The target was a winged helix DNA-binding domain-containing protein from Actinomycetes.

Target sequence: MSVTEPTADALPQLEQLLLDPTRLTIVSLVSATNWCEFAFVRANAQLSDSALSKQLTTLGGAGLVEIRKGYVGRRPRTWVRATPAGRERLRTHLAGLQQIADRAQQAAAGLPDDDTDPGTGTSAS

Starting minibinder sequence: MSAAEIALRILLRRFERILKEAEEYLESGIGGYREGVEEARSYVRSQVEFLRRRLRKAEARRSQ

Predicted starting complex, target first:
Amino acid sequence: MSVTEPTADALPQLEQLLLDPTRLTIVSLVSATNWCEFAFVRANAQLSDSALSKQLTTLGGAGLVEIRKGYVGRRPRTWVRATPAGRERLRTHLAGLQQIADRAQQAAAGLPDDDTDPGTGTSAS
Amino acid sequence: MSAAEIALRILLRRFERILKEAEEYLESGIGGYREGVEEARSYVRSQVEFLRRRLRKAEARRSQ
Repeated sequence: MSVTEPTADALPQLEQLLLDPTRLTIVSLVSATNWCEFAFVRANAQLSDSALSKQLTTLGGAGLVEIRKGYVGRRPRTWVRATPAGRERLRTHLAGLQQIADRAQQAAAGLPDDDTDPGTGTSAS
Repeated sequence: MSAAEIALRILLRRFERILKEAEEYLESGIGGYREGVEEARSYVRSQVEFLRRRLRKAEARRSQ
């Protein structure tokens, strides 16, 4: 088996970076609070320093998080928060996933095909 | 329970609900968009397992 991860071909409407469970966890953690210290995120995502640093670089480059570096005394400190765009993209990712499940229910009831999402099906059916 | 754990448990419960809905649809045998639901179920299932593992480890550390 050369590929262990599921393909994203049926999930193209979702955030591709958030298909990774580690990145989804990180963005969810920092979206629930304001500025989070690196150590707080590392402990709660249960990652090594290097693994979290790589993930934050990826997420920052994609605009999902903001990284701020500074010092407390002579100790370097790193803080992270979700950007406003990151919070919205997470919300849309989760809503899109829920919509896939909802569309299956609508298809069973004979509603429009699944590629036409904003079909305003009537609630009164 | 920390704010972080609360946030992860909320995400977990949302994913568990989605997983249940997808599994019920697939078990019904009714057609339509079946491949998309199967991929969403697979993704959500792996997320649920990942989150449960993280939350159980965090709980075990606090019990020390």

However plausible they seem, all structures and binding effects described here were predicted, not measured.

The first mutant changed binder Ile18 to Asn, in helix 1, and predicted affinity decreased. The isoleucine had rested against target Leu97 and Gln98. The mutant could not be placed reliably on the target, so its contacts were unknown, but a polar amide was probably a poor substitute for a hydrocarbon side chain beside a leucine. The starting design remained the parent sequence.

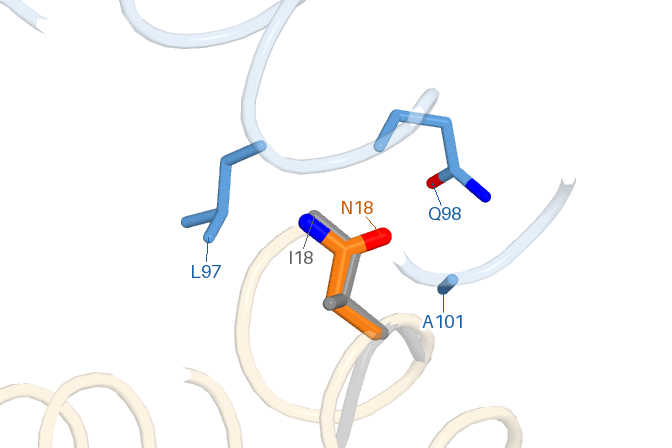
Ile18 to Asn, laid onto the earlier design's pose near target Leu97, Gln98 and Ala101, with the old side chain gray, the new one orange and target residues blue. Each close-up shows one of several predicted models, with close polar atoms joined by dashes; a bond that most other predictions lack is treated as absent in the text.

Leu8 to Tyr and Arg14 to Phe, made together in helix 1, gave a poorer predicted binder. In the parent sequence, Leu8 touched target Leu29 and Arg14 lay against target Leu94. No dependable arrangement of the complex emerged. Aromatic rings may have been too bulky for these sites, although neither replacement could be blamed individually.

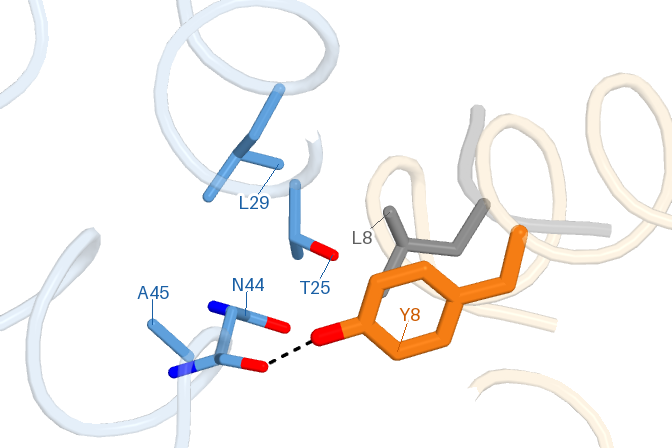
Leu8 to Tyr, with target Thr25, Leu29, Asn44 and Ala45.

With Gln47 to Thr, in helix 2, predicted affinity increased greatly. The glutamine had hydrogen-bonded to the backbone of target Leu19 and touched Pro21 and Leu24. Threonine kept only the Pro21 contact. Elsewhere, binder Leu11 now reached target Leu24, while binder Glu39 stopped packing against target Ala10. The shorter side chain may have let the nonpolar surfaces settle together, which can be worth more than a hydrogen bond. This mutant became the parent sequence.

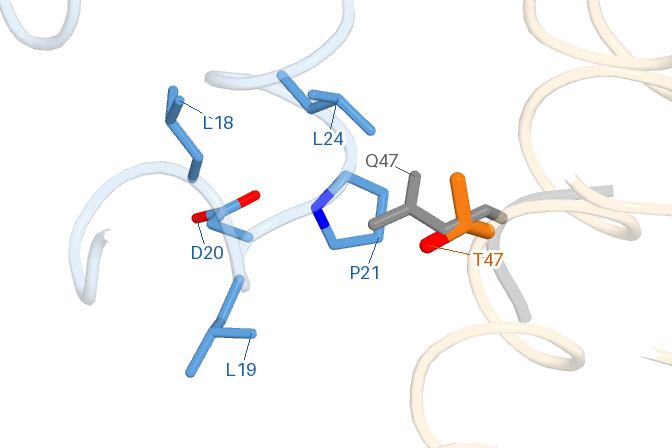
Gln47 to Thr, with target Leu18, Leu19, Asp20, Pro21 and Leu24.

Pairing Ser46 to Leu with Phe50 to Tyr, both in helix 2, brought a large predicted loss. Ser46 had only grazed target Pro21, whereas Phe50 had covered target Pro21, Thr22 and Thr25. The mutant's position on the target was uncertain. Crowding by the leucine or the cost of burying the tyrosine hydroxyl were both possible causes.

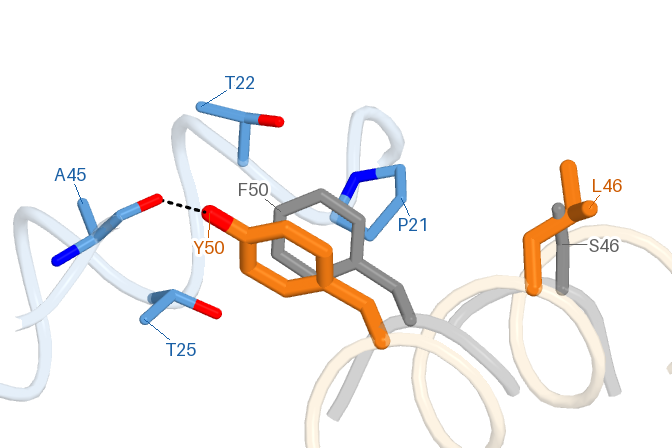
Ser46 to Leu and Phe50 to Tyr, with target Pro21, Thr22, Thr25 and Ala45.

The mutant carrying Leu8 to Val was expected to be a much weaker binder. In the parent sequence, this helix 1 leucine spanned target Thr25 and Leu29, but valine reached only Leu29. Binder Arg54 also shifted, giving up its hydrogen bonds to target Ala45 and Gln46 for new ones to Asn44. Valine is hydrophobic too, but it is shorter and branches closer to the backbone, so the site seemed to require reach as well as nonpolar character.

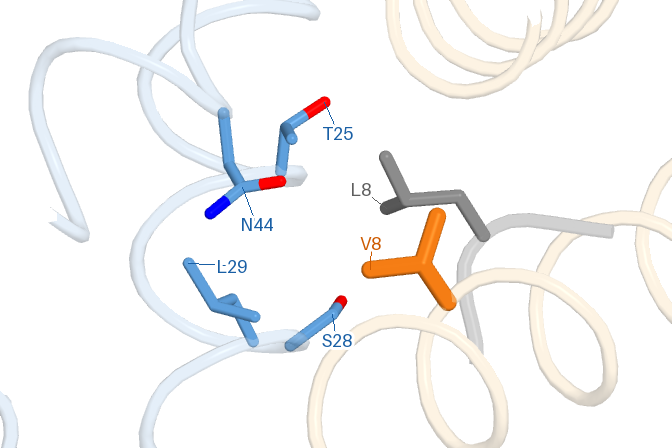
Leu8 to Val, with target Thr25, Ser28, Leu29 and Asn44.

Ile30 to Arg and Tyr33 to Ile, in the loop between the binder's helices, produced a large predicted gain. Ile30 had scarcely reached target Ala107, while the arginine lay against Ala108 and hydrogen-bonded to its backbone. Ile33 retained the tyrosine's contact with target Arg103 and added Ala104, and binder Glu21 picked up target Gln105.

Arginine can donate hydrogen bonds to the free carbonyls at the end of a helix, and isoleucine suits an alanine surface. Either replacement could have helped, as could simply removing the isoleucine from position 30. Both were carried into the parent sequence.

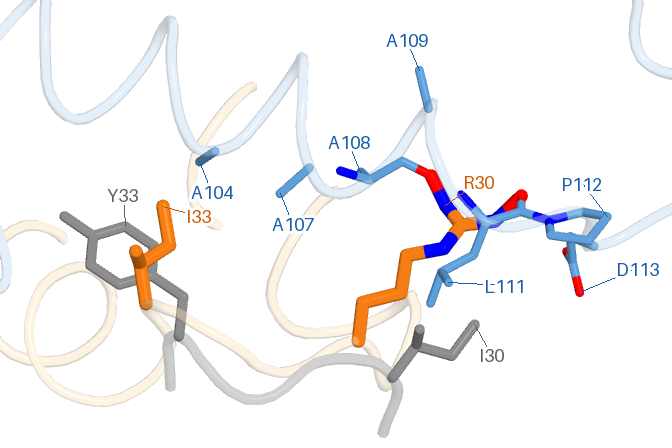
Ile30 to Arg and Tyr33 to Ile, with target Ala104, Ala107, Ala108 and the nearby Leu111.

Arg14 to Met, in helix 1, made a poorer predicted binder. Both side chains lay against target Leu94, so the contacts did not explain the difference.

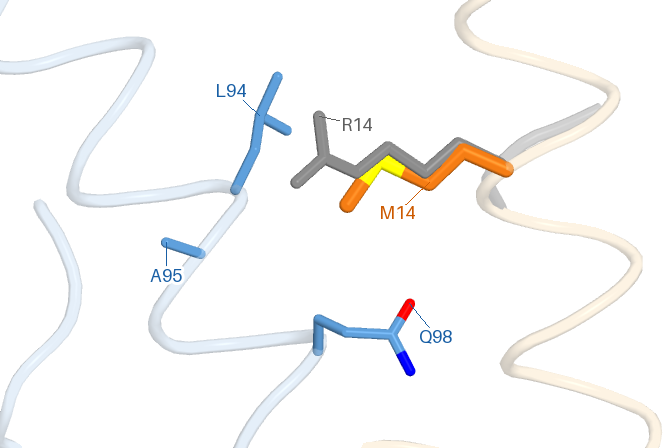
Arg14 to Met, with target Leu94, Ala95 and Gln98.

When Leu8 to Met was combined with Arg30 to Gly, predicted affinity was essentially unchanged. Methionine, long and nonpolar, preserved the leucine's contacts with target Thr25 and Leu29. In the loop, glycine lost both the packing and the hydrogen bond at target Ala108 and found no lasting partner. Unless the methionine had compensated, the arginine's contacts were apparently dispensable. The parent sequence was retained.

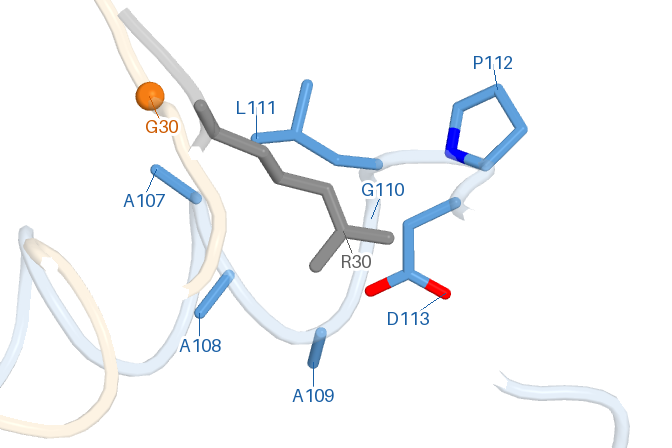
Arg30 to Gly, with the target stretch from Ala107 through Asp113.

Leu8 to Arg together with Glu24 to Pro, both in helix 1, decreased predicted affinity sharply. Leu8 had sat on target Thr25 and Leu29, and Glu24 had hydrogen-bonded to target Gln105. The mutant yielded no trustworthy bound structure. In principle, arginine put a charge on a largely nonpolar patch, while proline, which lacks a backbone amide hydrogen, could have disrupted the helix.

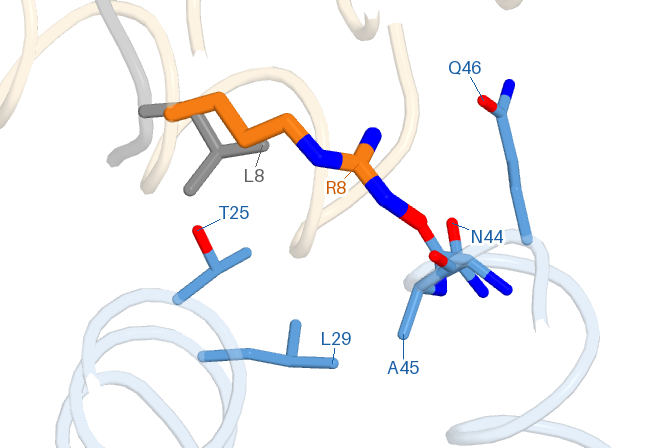
Leu8 to Arg, with target Thr25, Leu29, Asn44, Ala45 and Gln46.

Changing binder Leu11 to Asn, in helix 1, gave a far poorer predicted binder. The leucine had bridged target Leu24 and Leu94, which are distant in sequence but close in the fold. Asparagine left both and hydrogen-bonded to target Ser28 instead. The new polar bond apparently could not repay the loss of hydrophobic packing.

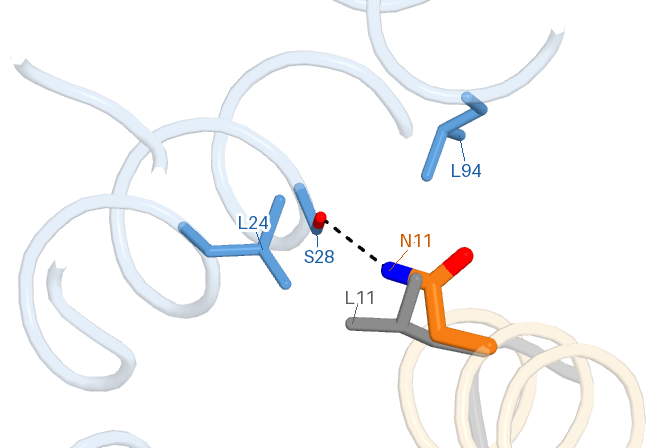
Leu11 to Asn, with target Leu24, Ser28 and Leu94.

Ile33 to Leu in the loop and Leu51 to Phe in helix 2 together caused a large predicted loss. Leu33 held on to target Arg103 but lost Ala104. Phe51 pressed against target Leu24 and Thr25, where the leucine had only brushed Thr25. Binder Ala40 gained target Ile100, but packing was lost between binder Leu8 and target Thr25, binder Val37 and target Ala104, and binder Tyr43 and target Leu18. The larger ring may have won its contacts at the expense of the wider fit, though the loop replacement could also have been responsible.

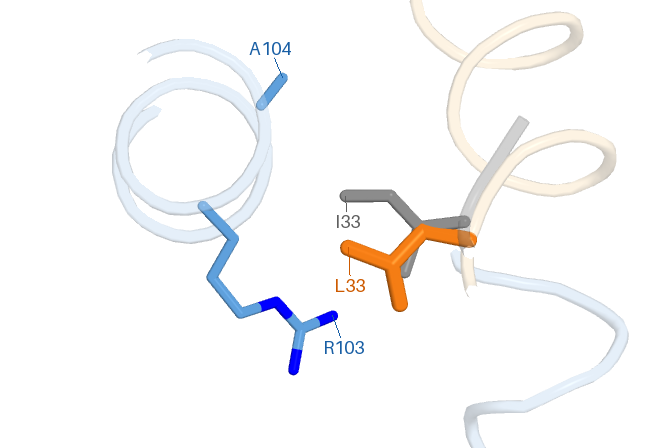
Ile33 to Leu, with target Arg103 and Ala104.

After Arg30 to Leu alone, the design was expected to be a much weaker binder. The leucine touched target Ala107, Ala108 and Leu111, but could not make the arginine's hydrogen bond to the Ala108 backbone. The glycine mutant had lacked that bond too, without a net penalty, so its absence was an incomplete explanation. A bulky hydrophobic side chain may have seated this loop unfavorably despite touching more of the target.

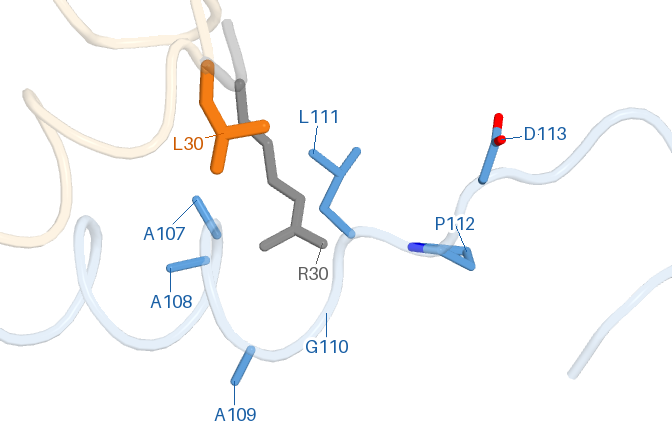
Arg30 to Leu, with target residues Ala107 through Asp113.

Tyr25 to Phe in helix 1 and Tyr43 to Phe in helix 2 greatly decreased predicted affinity. Each replacement removed only a hydroxyl. Phe25 kept the same contacts with target Ala104, Ala107 and Ala108. Tyr43, however, had hydrogen-bonded to target His93 and the backbone of Leu18. Phe43 lost those bonds and left His93, staying on target Leu18, Leu19 and Leu97 while spreading to Asp20, Pro21 and Leu24.

Elsewhere, binder Ile33 and Val44 lost target Ala104 and Leu97, respectively, and binder Ala40 gained target Ile100. The pattern suggested that the Tyr43 hydroxyl anchored its ring, although an effect at position 25 could not be excluded.

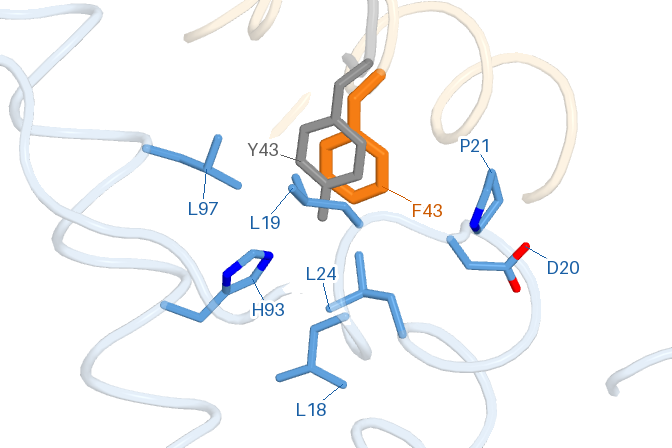
Tyr43 to Phe, with target Leu18 through Pro21, Leu24, His93 and Leu97.

The mutant with Arg30 to Ala and Lys57 to Glu was predicted to bind about as well as the parent sequence. Alanine traded the interactions at target Ala108 for contact with Ala107 and Leu111. In helix 2, Glu57 packed against and hydrogen-bonded to target Gln46, which the lysine had only skimmed. Binder Glu21 lost its contact with target Gln105. A small residue again seemed acceptable at position 30, though the two effects might have cancelled. Neither replacement was kept.

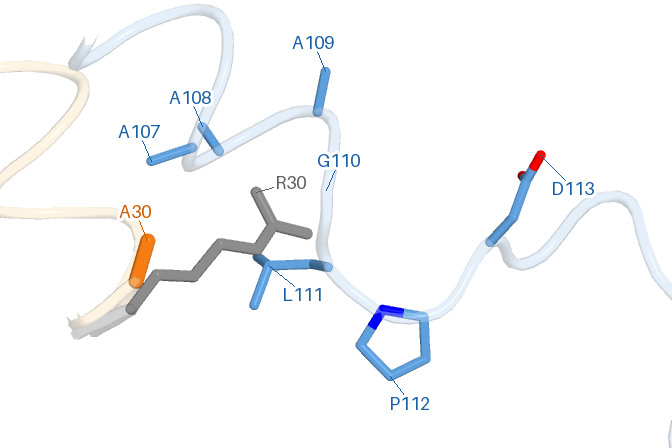
Arg30 to Ala, with the target segment from Ala107 through Asp113.

Arg14 to Leu and Glu21 to Lys, both in helix 1, increased predicted affinity. Leu14 kept the contact with target Leu94 and extended to Gln98. Glu21 had hydrogen-bonded to target Gln98, but its negative charge sat close to that of target Asp102. Lysine gave up the hydrogen bond and formed a salt bridge with Asp102, while still lying along Ala101 and Gln105. Binder Ile33 moved from target Ala104 to target Leu11, binder Ala40 met target Ile100, and binder Val44 left target Leu97.

Turning repulsion into attraction was a plausible source of the gain, especially as nonpolar methionine had not helped at position 14, but the lysine was never tested alone. Both replacements entered the parent sequence.

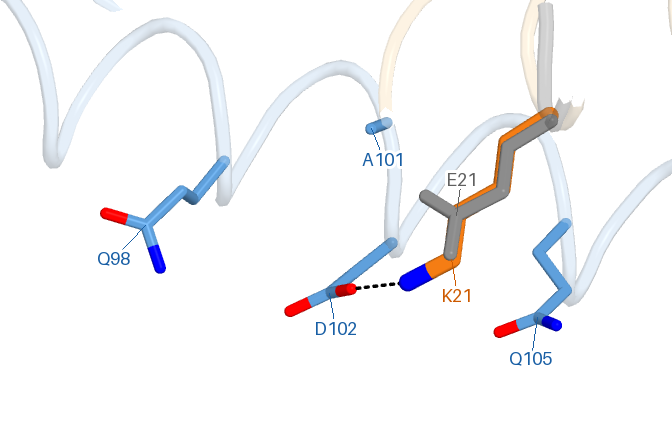
Glu21 to Lys, with target Gln98, Ala101, Asp102 and Gln105.

Leu8 to Gln with Leu14 to Gln resulted in a predicted loss. Gln8 abandoned target Thr25 and Leu29 for a hydrogen bond to the Asn44 backbone. Gln14 made only glancing contact with target Leu94 and Gln98, where the leucine had packed. Binder Phe50 also lost target Thr25, while binder Lys21 gained a hydrogen bond to target Gln105. As at position 11, new polar bonds seemed a poor exchange for nonpolar packing along helix 1.

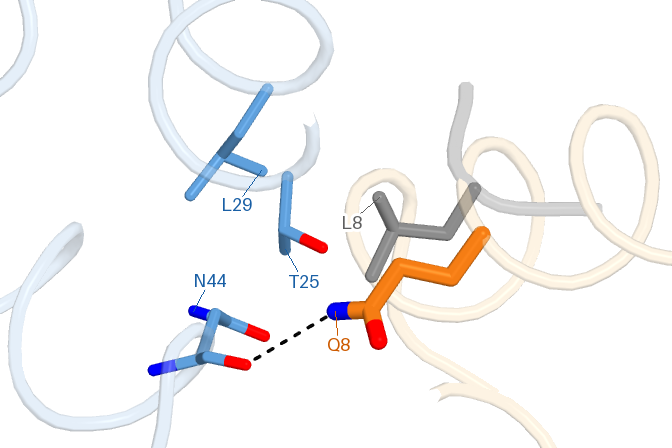
Leu8 to Gln, with target Thr25, Leu29 and Asn44.

Leu8 to Met and Ala22 to Leu, both in helix 1, left predicted affinity about level. This time methionine touched target Thr25 but not Leu29. Leu22 reached target Ile100 and Ala101, whereas the alanine had only marginal contact with Ala104. Packing gained at one site may have balanced packing lost at the other, and the parent sequence stayed as it was.

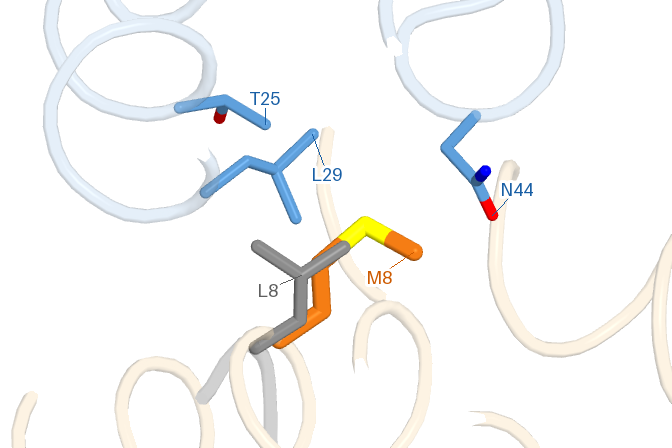
Leu8 to Met, with target Thr25, Leu29 and Asn44.

With Ser28 to Ala, near the end of helix 1, the mutant was expected to be a weaker binder. Both residues touched target Ala108. Farther away, binder Glu39 replaced Ile33 against target Leu11, binder Val44 regained target Leu97, and binder Ala40 lost target Ile100. These exchanges offered no clear explanation, and the serine was retained.

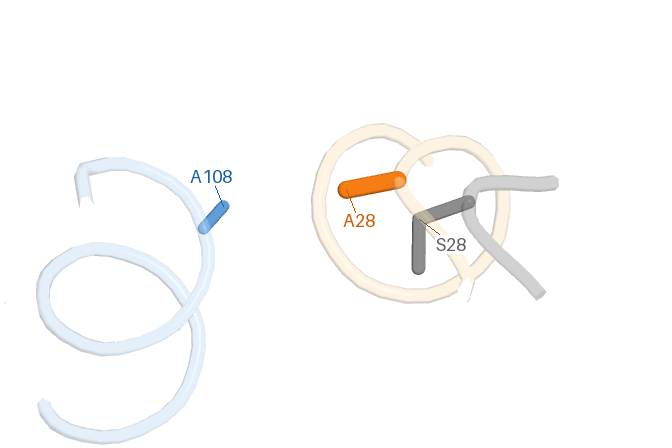
Ser28 to Ala, with target Ala108.

The best design overall carried Arg14 to Leu, Glu21 to Lys, Ile30 to Arg, Tyr33 to Ile and Gln47 to Thr. It was a far better predicted binder than the starting design, and its interface was modelled with confidence.

Final sequence: MSAAEIALRILLRLFERILKKAEEYLESGRGGIREGVEEARSYVRSTVEFLRRRLRKAEARRSQ

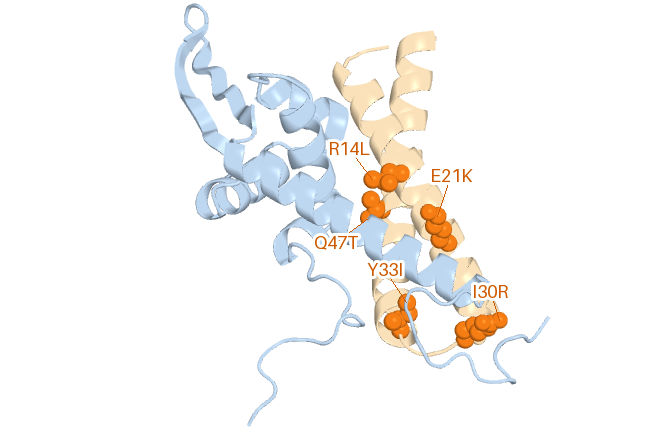
The whole final complex, with the target pale blue, the binder pale orange and the side chains that differ from the start as orange spheres.

The predictions favored a hydrophobic face on binder helix 1, where Leu8, Leu11, Leu14, Phe15 and Ile18 covered the target surface around Leu24, Leu29, Leu94 and Leu97. Position 8 called for the reach of leucine or methionine, and positions 11 and 18 preferred their aliphatic side chains to asparagine. At the edge of that face, a positive charge at position 21 complemented target Asp102.

On helix 2, the favored arrangement had Tyr43 hydrogen-bonded to target His93 and the Leu18 backbone, a compact threonine at position 47 against target Pro21, and Phe50 across target Pro21, Thr22 and Thr25. In the loop, the predictions favored isoleucine at position 33 together with arginine, or a small residue, at position 30.

The clearest things to avoid, on these predictions, were valine at position 8, polar amides within the hydrophobic face, and leucine at position 30. Methionine at 14 and alanine at 28 also lowered predicted affinity. Paired replacements further cautioned against proline in helix 1, extra bulk at positions 46, 50 and 51, and removal of the tyrosine hydroxyls.